Mutating an antibody against an actinomycete isomerase

The target was an isomerase from Actinomycetes, possibly one domain of it, with this sequence: MPQISIDYSAGVGFDRPEFVRNLHSQVAMLISTSVDNCKTVFRRVEELYVGHGGPQAATVYLEIRIIEGRDRATKAKLAAEILNLLARSVEVEPGVRAQVAVNVADHDREFYRKTSL

The starting binder was an antibody Fv, numbered here sequentially along each chain: VH: EVQLVESGGGVVQPGRSLRLSCAASGFTFSNYFMHWVRQAPGKGLEWVAVILDSGSNQYYADSVKGRFTISRDNSKSTLYLQMNNLRAEDTAVYYCARIDDSSDDDDDTNPMTLHYWGQGTLVTVSS VL: QSVLTQPPSVSAAPGQKVTISCSGSSSNIGNGLVSWYQQLPGTAPKLLIYDNSKRPSGIPDRFSGSKSGTSATLGITGLQTGDEADYYCGTFDGSAASLVFGGGTKLTVL

In silico complex, binder last:
Amino acid sequence: MPQISIDYSAGVGFDRPEFVRNLHSQVAMLISTSVDNCKTVFRRVEELYVGHGGPQAATVYLEIRIIEGRDRATKAKLAAEILNLLARSVEVEPGVRAQVAVNVADHDREFYRKTSL
Amino acid sequence: EVQLVESGGGVVQPGRSLRLSCAASGFTFSNYFMHWVRQAPGKGLEWVAVILDSGSNQYYADSVKGRFTISRDNSKSTLYLQMNNLRAEDTAVYYCARIDDSSDDDDDTNPMTLHYWGQGTLVTVSS
Amino acid sequence: QSVLTQPPSVSAAPGQKVTISCSGSSSNIGNGLVSWYQQLPGTAPKLLIYDNSKRPSGIPDRFSGSKSGTSATLGITGLQTGDEADYYCGTFDGSAASLVFGGGTKLTVL
Repeated sequence: MPQISIDYSAGVGFDRPEFVRNLHSQVAMLISTSVDNCKTVFRRVEELYVGHGGPQAATVYLEIRIIEGRDRATKAKLAAEILNLLARSVEVEPGVRAQVAVNVADHDREFYRKTSL
Repeated sequence: EVQLVESGGGVVQPGRSLRLSCAASGFTFSNYFMHWVRQAPGKGLEWVAVILDSGSNQYYADSVKGRFTISRDNSKSTLYLQMNNLRAEDTAVYYCARIDDSSDDDDDTNPMTLHYWGQGTLVTVSS
Repeated sequence: QSVLTQPPSVSAAPGQKVTISCSGSSSNIGNGLVSWYQQLPGTAPKLLIYDNSKRPSGIPDRFSGSKSGTSATLGITGLQTGDEADYYCGTFDGSAASLVFGGGTKLTVL
């Protein structure tokens, strides 16, 4: 179930297979689910505007959506741990200033559905 | 069949170190989180540590943080527990355990459910 | 001290029913899924119940589990002398990133 999206801009990179393996394992641990339930998509953003910044700005925004029911302390721990993982994993090009953020959000238990084909 | 065999237990003096091993067979070791759980004589179960599948992340009980190190060698299908600065209260049978691999599309499945257990190895910390 | 509270012992006659309680908090039972483990004398623990109420293959349906709020209950019906064992509840505490167990309950079948 954990649906993870990563919006990133030019100016940043990382070893995606290694990062995703560690990401899925940590998410599964921290919210007590299976690695097999984790799904991650990477989305390259074409335009980025950060405050008054110019072409040397970059972003990585990771959002984790999970089925409702975990308490606030668990979600806060998840966000903090994944931010640490992301910050250690992101390689920033010389001269680039990157903002890195993580958000944890709930899926409504009644409205989230999935199947396999 | 899944098999977990602990070794390395023994009698040691306080302040000394000991390294436990757990030999795993019958499954793809590198796909699973592995745990150590201990049980002092006549007492209940106490979780000690977990190491995630790649070995890059570990979590510890507060009672052992800074003294114990969990590690794994996925090429040898072996789990380790390095126990430093041992204390009398570390006297226990130490079990290695593996999570259940059930993934029935139930998003609430708990990977910390310990389905497979070894038979344990005894560590006695005594002067 | 165990994080989860269980009665130290329970007893009943063969054929009867018992329940074993497990009390926790919002950070553990209230937030997570509960497992139960049976430990026969001189043996390693064995998984009895997972995901609050599910049984692994080979566990008879006279063992049942439930969860309400910050508490969980193991039910055993049709007691047999072979059920004499220690029983532990366990759950994950996401805020502490740790697995926690109850102190254990000794079941005596009289």

The target site included a helix running through Ser25, Gln26, Met29 and Leu30, the following loop at Ser32 to Ser34, and charged patches around Arg70, Arg109 and Lys114. The antibody's heavy-chain CDR1 and CDR2 lay against the helix, while its acidic heavy-chain CDR3 reached the loop and the basic residues. The light chain met the target near Leu30 and Asp71.

All structures and binding effects described here were calculated, and none was measured. Each mutant was compared with the parent sequence, meaning the best design up to that point.

The first mutant combined heavy-chain Val50Thr and Leu52Tyr with light-chain Phe92Leu, and it scored far below the parent sequence in silico. All three original side chains had touched target Met29. Adding polarity and reshaping the surface around that methionine may have spoiled the fit, but the mutant could not be placed reliably on the target.

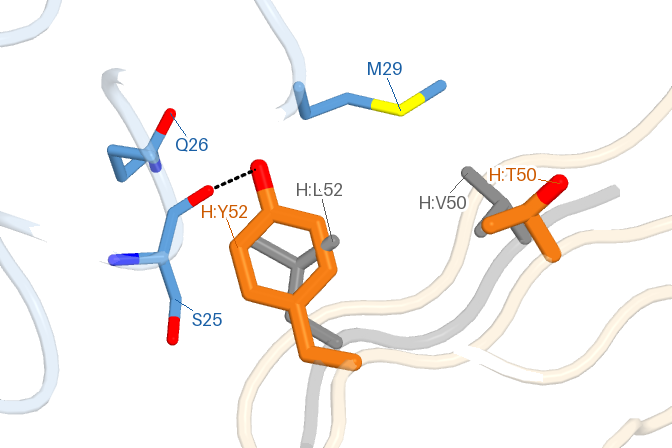
Heavy-chain Leu52Tyr and Val50Thr near target Ser25, Gln26 and Met29, with old side chains gray, new ones orange and target residues blue. Here and below, any dashes link polar atoms that lie close in one sampled model; a bond that most other predictions lack is treated as absent in the text.

Heavy-chain Asp107Asn was predicted to be harmless but no improvement, and it was not kept. This CDR3 aspartate had rested against target Met1 and formed a salt bridge with Lys114, whereas the neutral asparagine made no lasting contact. The charge pair apparently contributed little, as is common when one is exposed to water.

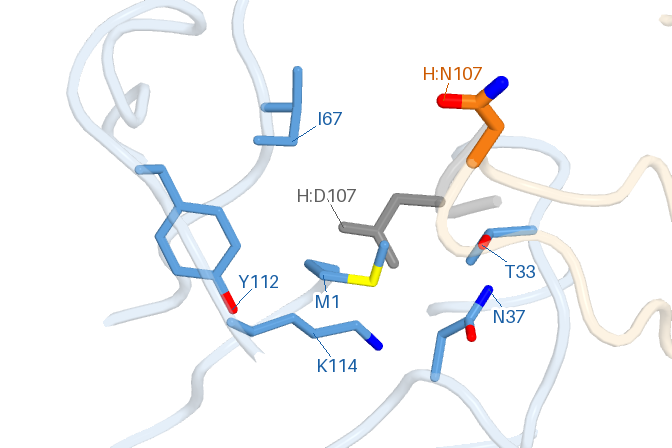
Heavy-chain Asp107Asn with target Met1, Ile67, Tyr112 and Lys114.

With heavy-chain Tyr59Trp and Asp108Glu plus light-chain Phe92Tyr and Ser95Arg, computed binding went down sharply. Heavy-chain Tyr59 had hydrogen-bonded to target Gln26 and, like light-chain Phe92, leaned on Met29 and Leu30. Heavy-chain Asp108 had paired with target Arg70 and Arg109, and light-chain Ser95 had touched Ala73. Every replacement was larger, so crowding was plausible, though no dependable structure emerged to show it.

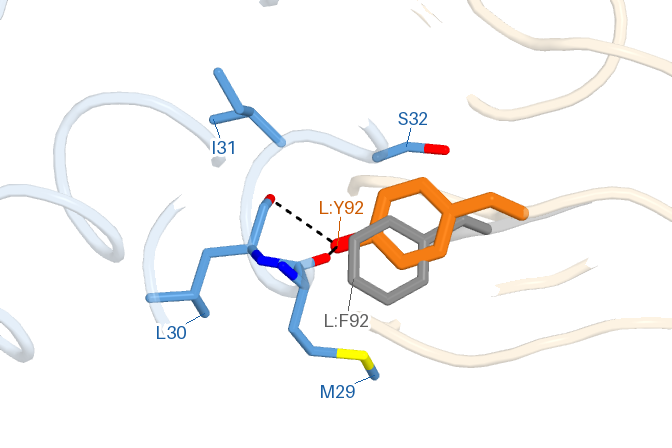
Light-chain Phe92Tyr beside target Met29, Leu30, Ile31 and Ser32.

Heavy-chain Leu52Tyr, now joined by light-chain Ser27Arg and Gly94Tyr, underperformed badly in silico and left the binding mode uncertain. The two light-chain positions had only grazed the target, whereas heavy-chain Leu52 had sat against Ser25, Gln26 and Met29. Its recurrence in a poor mutant cast suspicion on the tyrosine at 52, although that mutation was never tested alone.

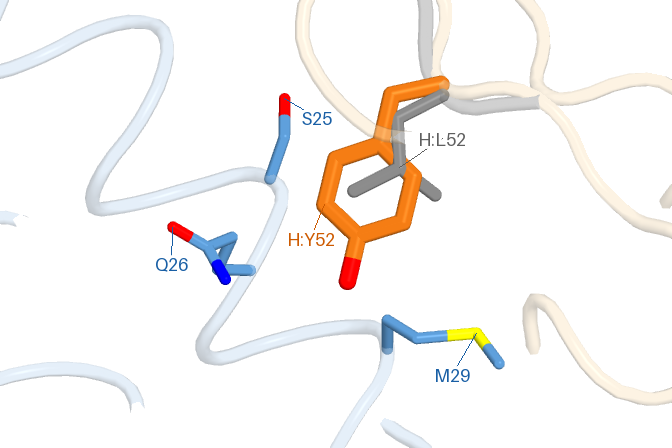
Heavy-chain Leu52Tyr, overlaid on the parent's pose, with target Ser25, Gln26 and Met29.

Predicted affinity increased with heavy-chain Ser54Ala, Thr109Ser and Pro111Val, and this mutant became the parent sequence. Alanine at 54 stayed against target Arg21 but gave up the hydrogen bond to Asn22, and serine at 109 remained peripheral. Valine at 111 kept proline's contacts with target Ser32 and Thr33 and added Ser34. Elsewhere, heavy-chain Asn110 gained a hydrogen bond to target Ser32, heavy-chain Tyr59 switched its bond from Gln26 to Glu81, and light-chain Ala97 reached Lys77. Removing proline may have let CDR3 settle against the target loop, but the three mutations could not be credited separately.

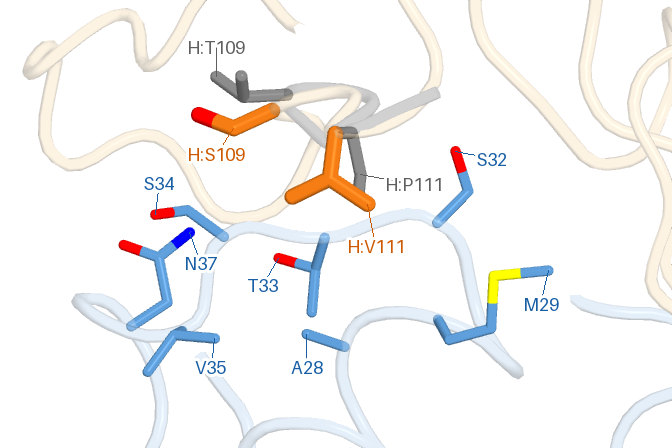
Heavy-chain Pro111Val and Thr109Ser along target Ser32, Thr33, Ser34 and Asn37.

The combination of heavy-chain Phe33Glu, Asp53Glu and Tyr59Met was predicted to be very harmful. In the parent, heavy-chain Phe33 covered target Ser25, Met29 and Val35, Asp53 hydrogen-bonded to Ser25, and Tyr59 lay over Met29 and Leu30. No trustworthy complex resulted, but putting a charge against a largely nonpolar patch was a likely cost.

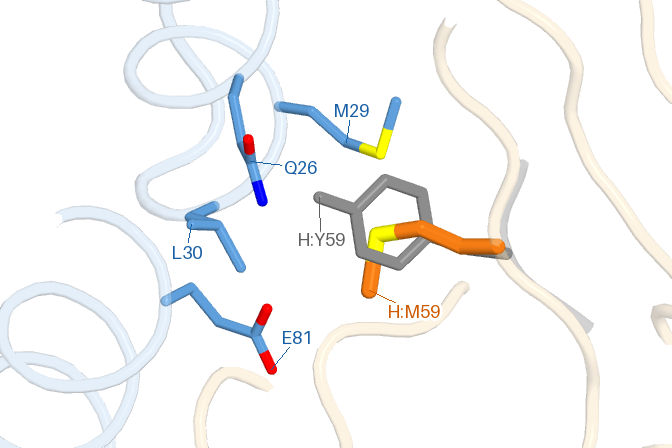
Heavy-chain Tyr59Met near target Gln26, Met29, Leu30 and Glu81.

Heavy-chain Asn110His scored about level with the parent sequence in silico and was left behind. The asparagine's hydrogen bond to target Ser32 gave way to simple packing by the histidine ring, and heavy-chain Met112 also came to touch that serine. The new packing may have offset the lost bond.

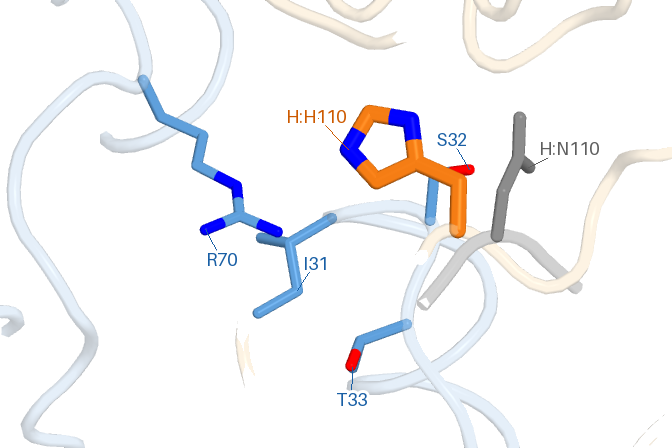
Heavy-chain Asn110His with target Ile31, Ser32, Thr33 and Arg70.

Predicted affinity decreased steeply for heavy-chain Phe33Glu, Leu52Trp and Asp107Glu together with light-chain Ser26Gly. Heavy-chain Asp107 had contacted target Met1, Ile67 and Lys114, while light-chain Ser26 had only brushed Asp71. With the mutant's placement unresolved, the cause stayed open, though a charge at heavy-chain 33 and a bulky ring at 52 would both have disturbed the packing around target Met29.

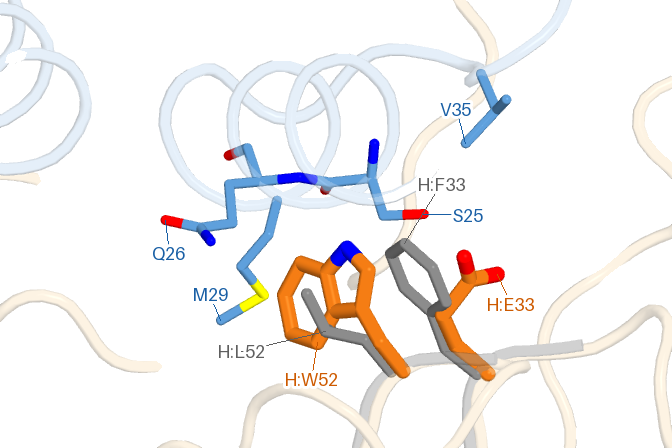
Heavy-chain Leu52Trp and Phe33Glu, superimposed on the parent's pose, with target Ser25, Gln26, Met29 and Val35.

Heavy-chain Val111Ser outperformed the parent sequence in silico and was carried forward. Valine had merely rested on target Ser32, Thr33 and Ser34, whereas serine hydrogen-bonded to the backbone of Thr33. Loops often leave backbone groups available for bonding, and a small hydroxyl probably suited this one better than a hydrocarbon did. Here the gain belonged to a single mutation.

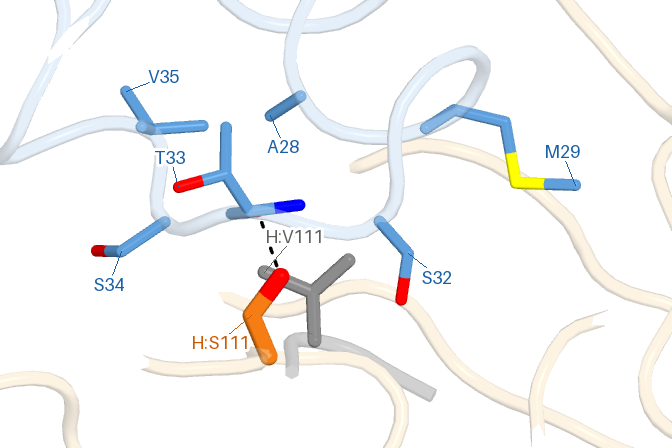
Heavy-chain Val111Ser beside target Ala28, Ser32, Thr33 and Ser34.

Computed binding went up with heavy-chain Val50Met and Asp106Ile plus light-chain Ser27His and Ala97Leu, and all four entered the parent sequence. At heavy-chain 106, an aspartate that hardly reached the target became an isoleucine nestled against Ile67, Tyr112 and Lys114. Light-chain Leu97 added target Leu30 to its Lys77 contact, heavy-chain Met50 stayed on Met29, and light-chain His27 remained marginal. Heavy-chain Phe33 also gained target Ala28 and heavy-chain Ser102 bonded to Asp36, while heavy-chain Tyr59 lost Leu30 and Glu81 and heavy-chain Asp107 lost Met1. Burying more nonpolar surface was a reasonable explanation for the group's gain.

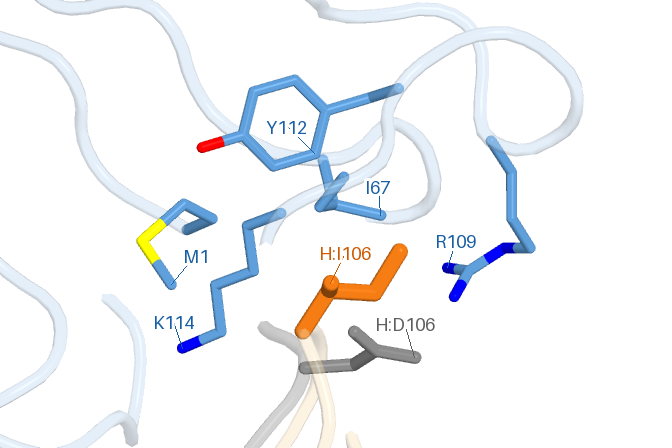
Heavy-chain Asp106Ile with target Ile67, Arg109, Tyr112 and Lys114.

A mutant carrying heavy-chain Phe33Trp, Ala54Gly and Ser109Arg scored well below the parent sequence in silico, by a wide margin. Positions 54 and 109 had been in only faint contact, but Phe33 had fitted among target Ser25, Ala28, Met29 and Val35. Tryptophan may have been too large there, or arginine unwelcome near the target's basic residues. No reliable model distinguished these possibilities.

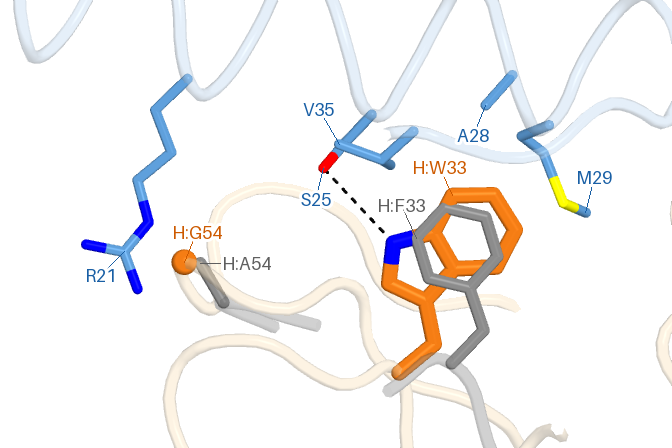
Heavy-chain Phe33Trp and Ala54Gly with target Arg21, Ser25, Ala28, Met29 and Val35.

Heavy-chain Asn57Phe was predicted to be strongly harmful on its own. This CDR2 asparagine had hydrogen-bonded to target Gln26, and phenylalanine could only lie against Gln26 and Asn22. Heavy-chain Tyr59 picked up a bond to Gln26 and light-chain Phe92 touched Met29, but heavy-chain Phe33 lost Ala28, Ile106 lost Tyr112, and Asp107 lost a salt bridge to Arg70. The ring seemed a poor match for this polar stretch of helix and may have shifted the whole antibody.

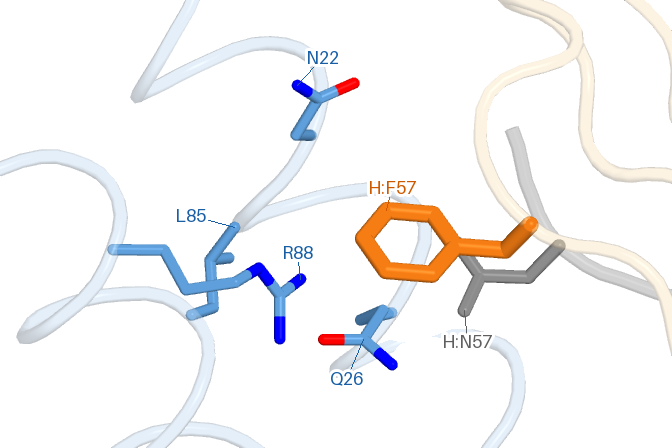
Heavy-chain Asn57Phe near target Asn22, Gln26, Leu85 and Arg88.

Heavy-chain Ser109Met with light-chain Ser26Pro and Gly30Leu caused a large decrease in predicted affinity. Methionine, like the serine before it, only skimmed the target, and the light-chain positions lost their faint contacts with Asp71 and Gly69. Light-chain Phe92 gained target Met29, but heavy-chain Ile106 lost Tyr112 and Lys114, and heavy-chain Phe33 lost Ala28. The local contacts did not explain so large a drop, though adding proline and removing glycine could have reshaped light-chain CDR1.

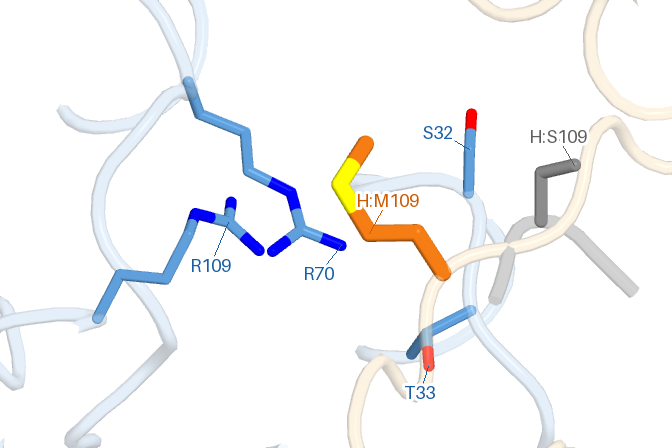
Heavy-chain Ser109Met with target Ser32, Thr33, Arg70 and Arg109.

Heavy-chain Asn57Lys, Asn110Asp and Ser111Asn, combined with light-chain Phe92Gly, greatly underperformed in silico and gave no convincing complex. The parent's heavy-chain Asn57 had bonded to target Gln26, Asn110 had touched Ser34, and Ser111 had bonded to the backbone of Ala28 and Thr33. Light-chain Phe92 had covered target Leu30, Ile31 and Ser32, which glycine could not do. Any of these changes might have contributed.

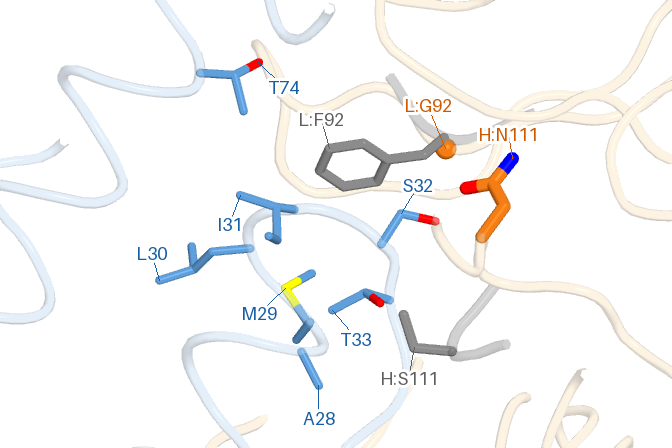
Heavy-chain Ser111Asn and light-chain Phe92Gly, laid onto the parent's pose, with target Ala28 through Thr33.

Computed binding fell a long way with heavy-chain Phe33Tyr and Tyr59Arg plus light-chain Leu97Phe. The original heavy-chain rings had both touched target Met29, and the light-chain leucine had met Leu30 and Lys77. A hydroxyl, a charge and extra bulk may have been too much for this nonpolar surface, although the mutant's position was too uncertain to tell.

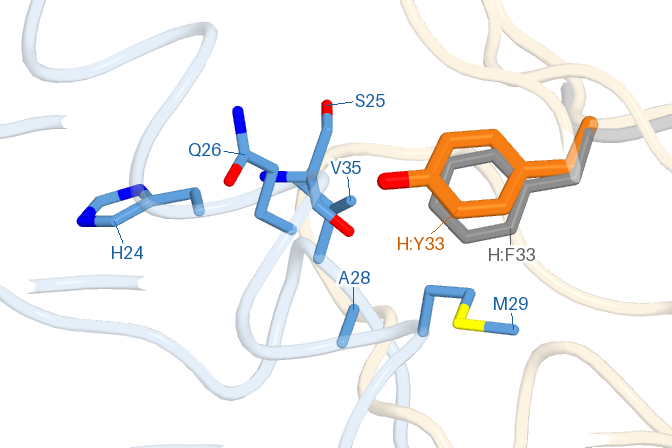
Heavy-chain Phe33Tyr, placed on the parent's pose, with target Ser25, Ala28, Met29 and Val35.

The best design overall carried heavy-chain Val50Met, Ser54Ala, Asp106Ile, Thr109Ser and Pro111Ser, with light-chain Ser27His and Ala97Leu. It scored far above the starting antibody in silico, and its interface was modelled with confidence.

Its sequence was: VH: EVQLVESGGGVVQPGRSLRLSCAASGFTFSNYFMHWVRQAPGKGLEWVAMILDAGSNQYYADSVKGRFTISRDNSKSTLYLQMNNLRAEDTAVYYCARIDDSSDDIDDSNSMTLHYWGQGTLVTVSS VL: QSVLTQPPSVSAAPGQKVTISCSGSSHNIGNGLVSWYQQLPGTAPKLLIYDNSKRPSGIPDRFSGSKSGTSATLGITGLQTGDEADYYCGTFDGSALSLVFGGGTKLTVL

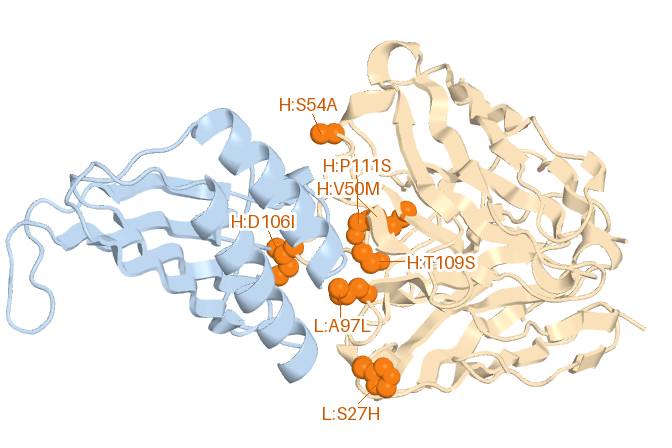
The whole final complex, with the target pale blue, the antibody pale orange and side chains that differ from the start shown as orange spheres.

The predictions favored a close nonpolar cover for target Met29 and Leu30, supplied by heavy-chain Phe33, Met50, Leu52, Tyr59 and Met112 and light-chain Phe92 and Leu97. Around it they favored small polar side chains, most clearly heavy-chain Ser111 at the target's Thr33 backbone and heavy-chain Asn57 at Gln26. Heavy-chain Ile106 provided further packing against target Ile67 and Tyr112, though its benefit was seen only in combination. Heavy-chain Asp107 ended up paired with target Arg70 and Arg109, but its charge had been dispensable in the starting design.

The predictions argued against an aromatic ring at heavy-chain 57. Less directly, since these mutations always came with others, they discouraged replacing heavy-chain Phe33, heavy-chain Tyr59 or light-chain Phe92, putting large rings at heavy-chain 52, and putting long side chains at heavy-chain 109.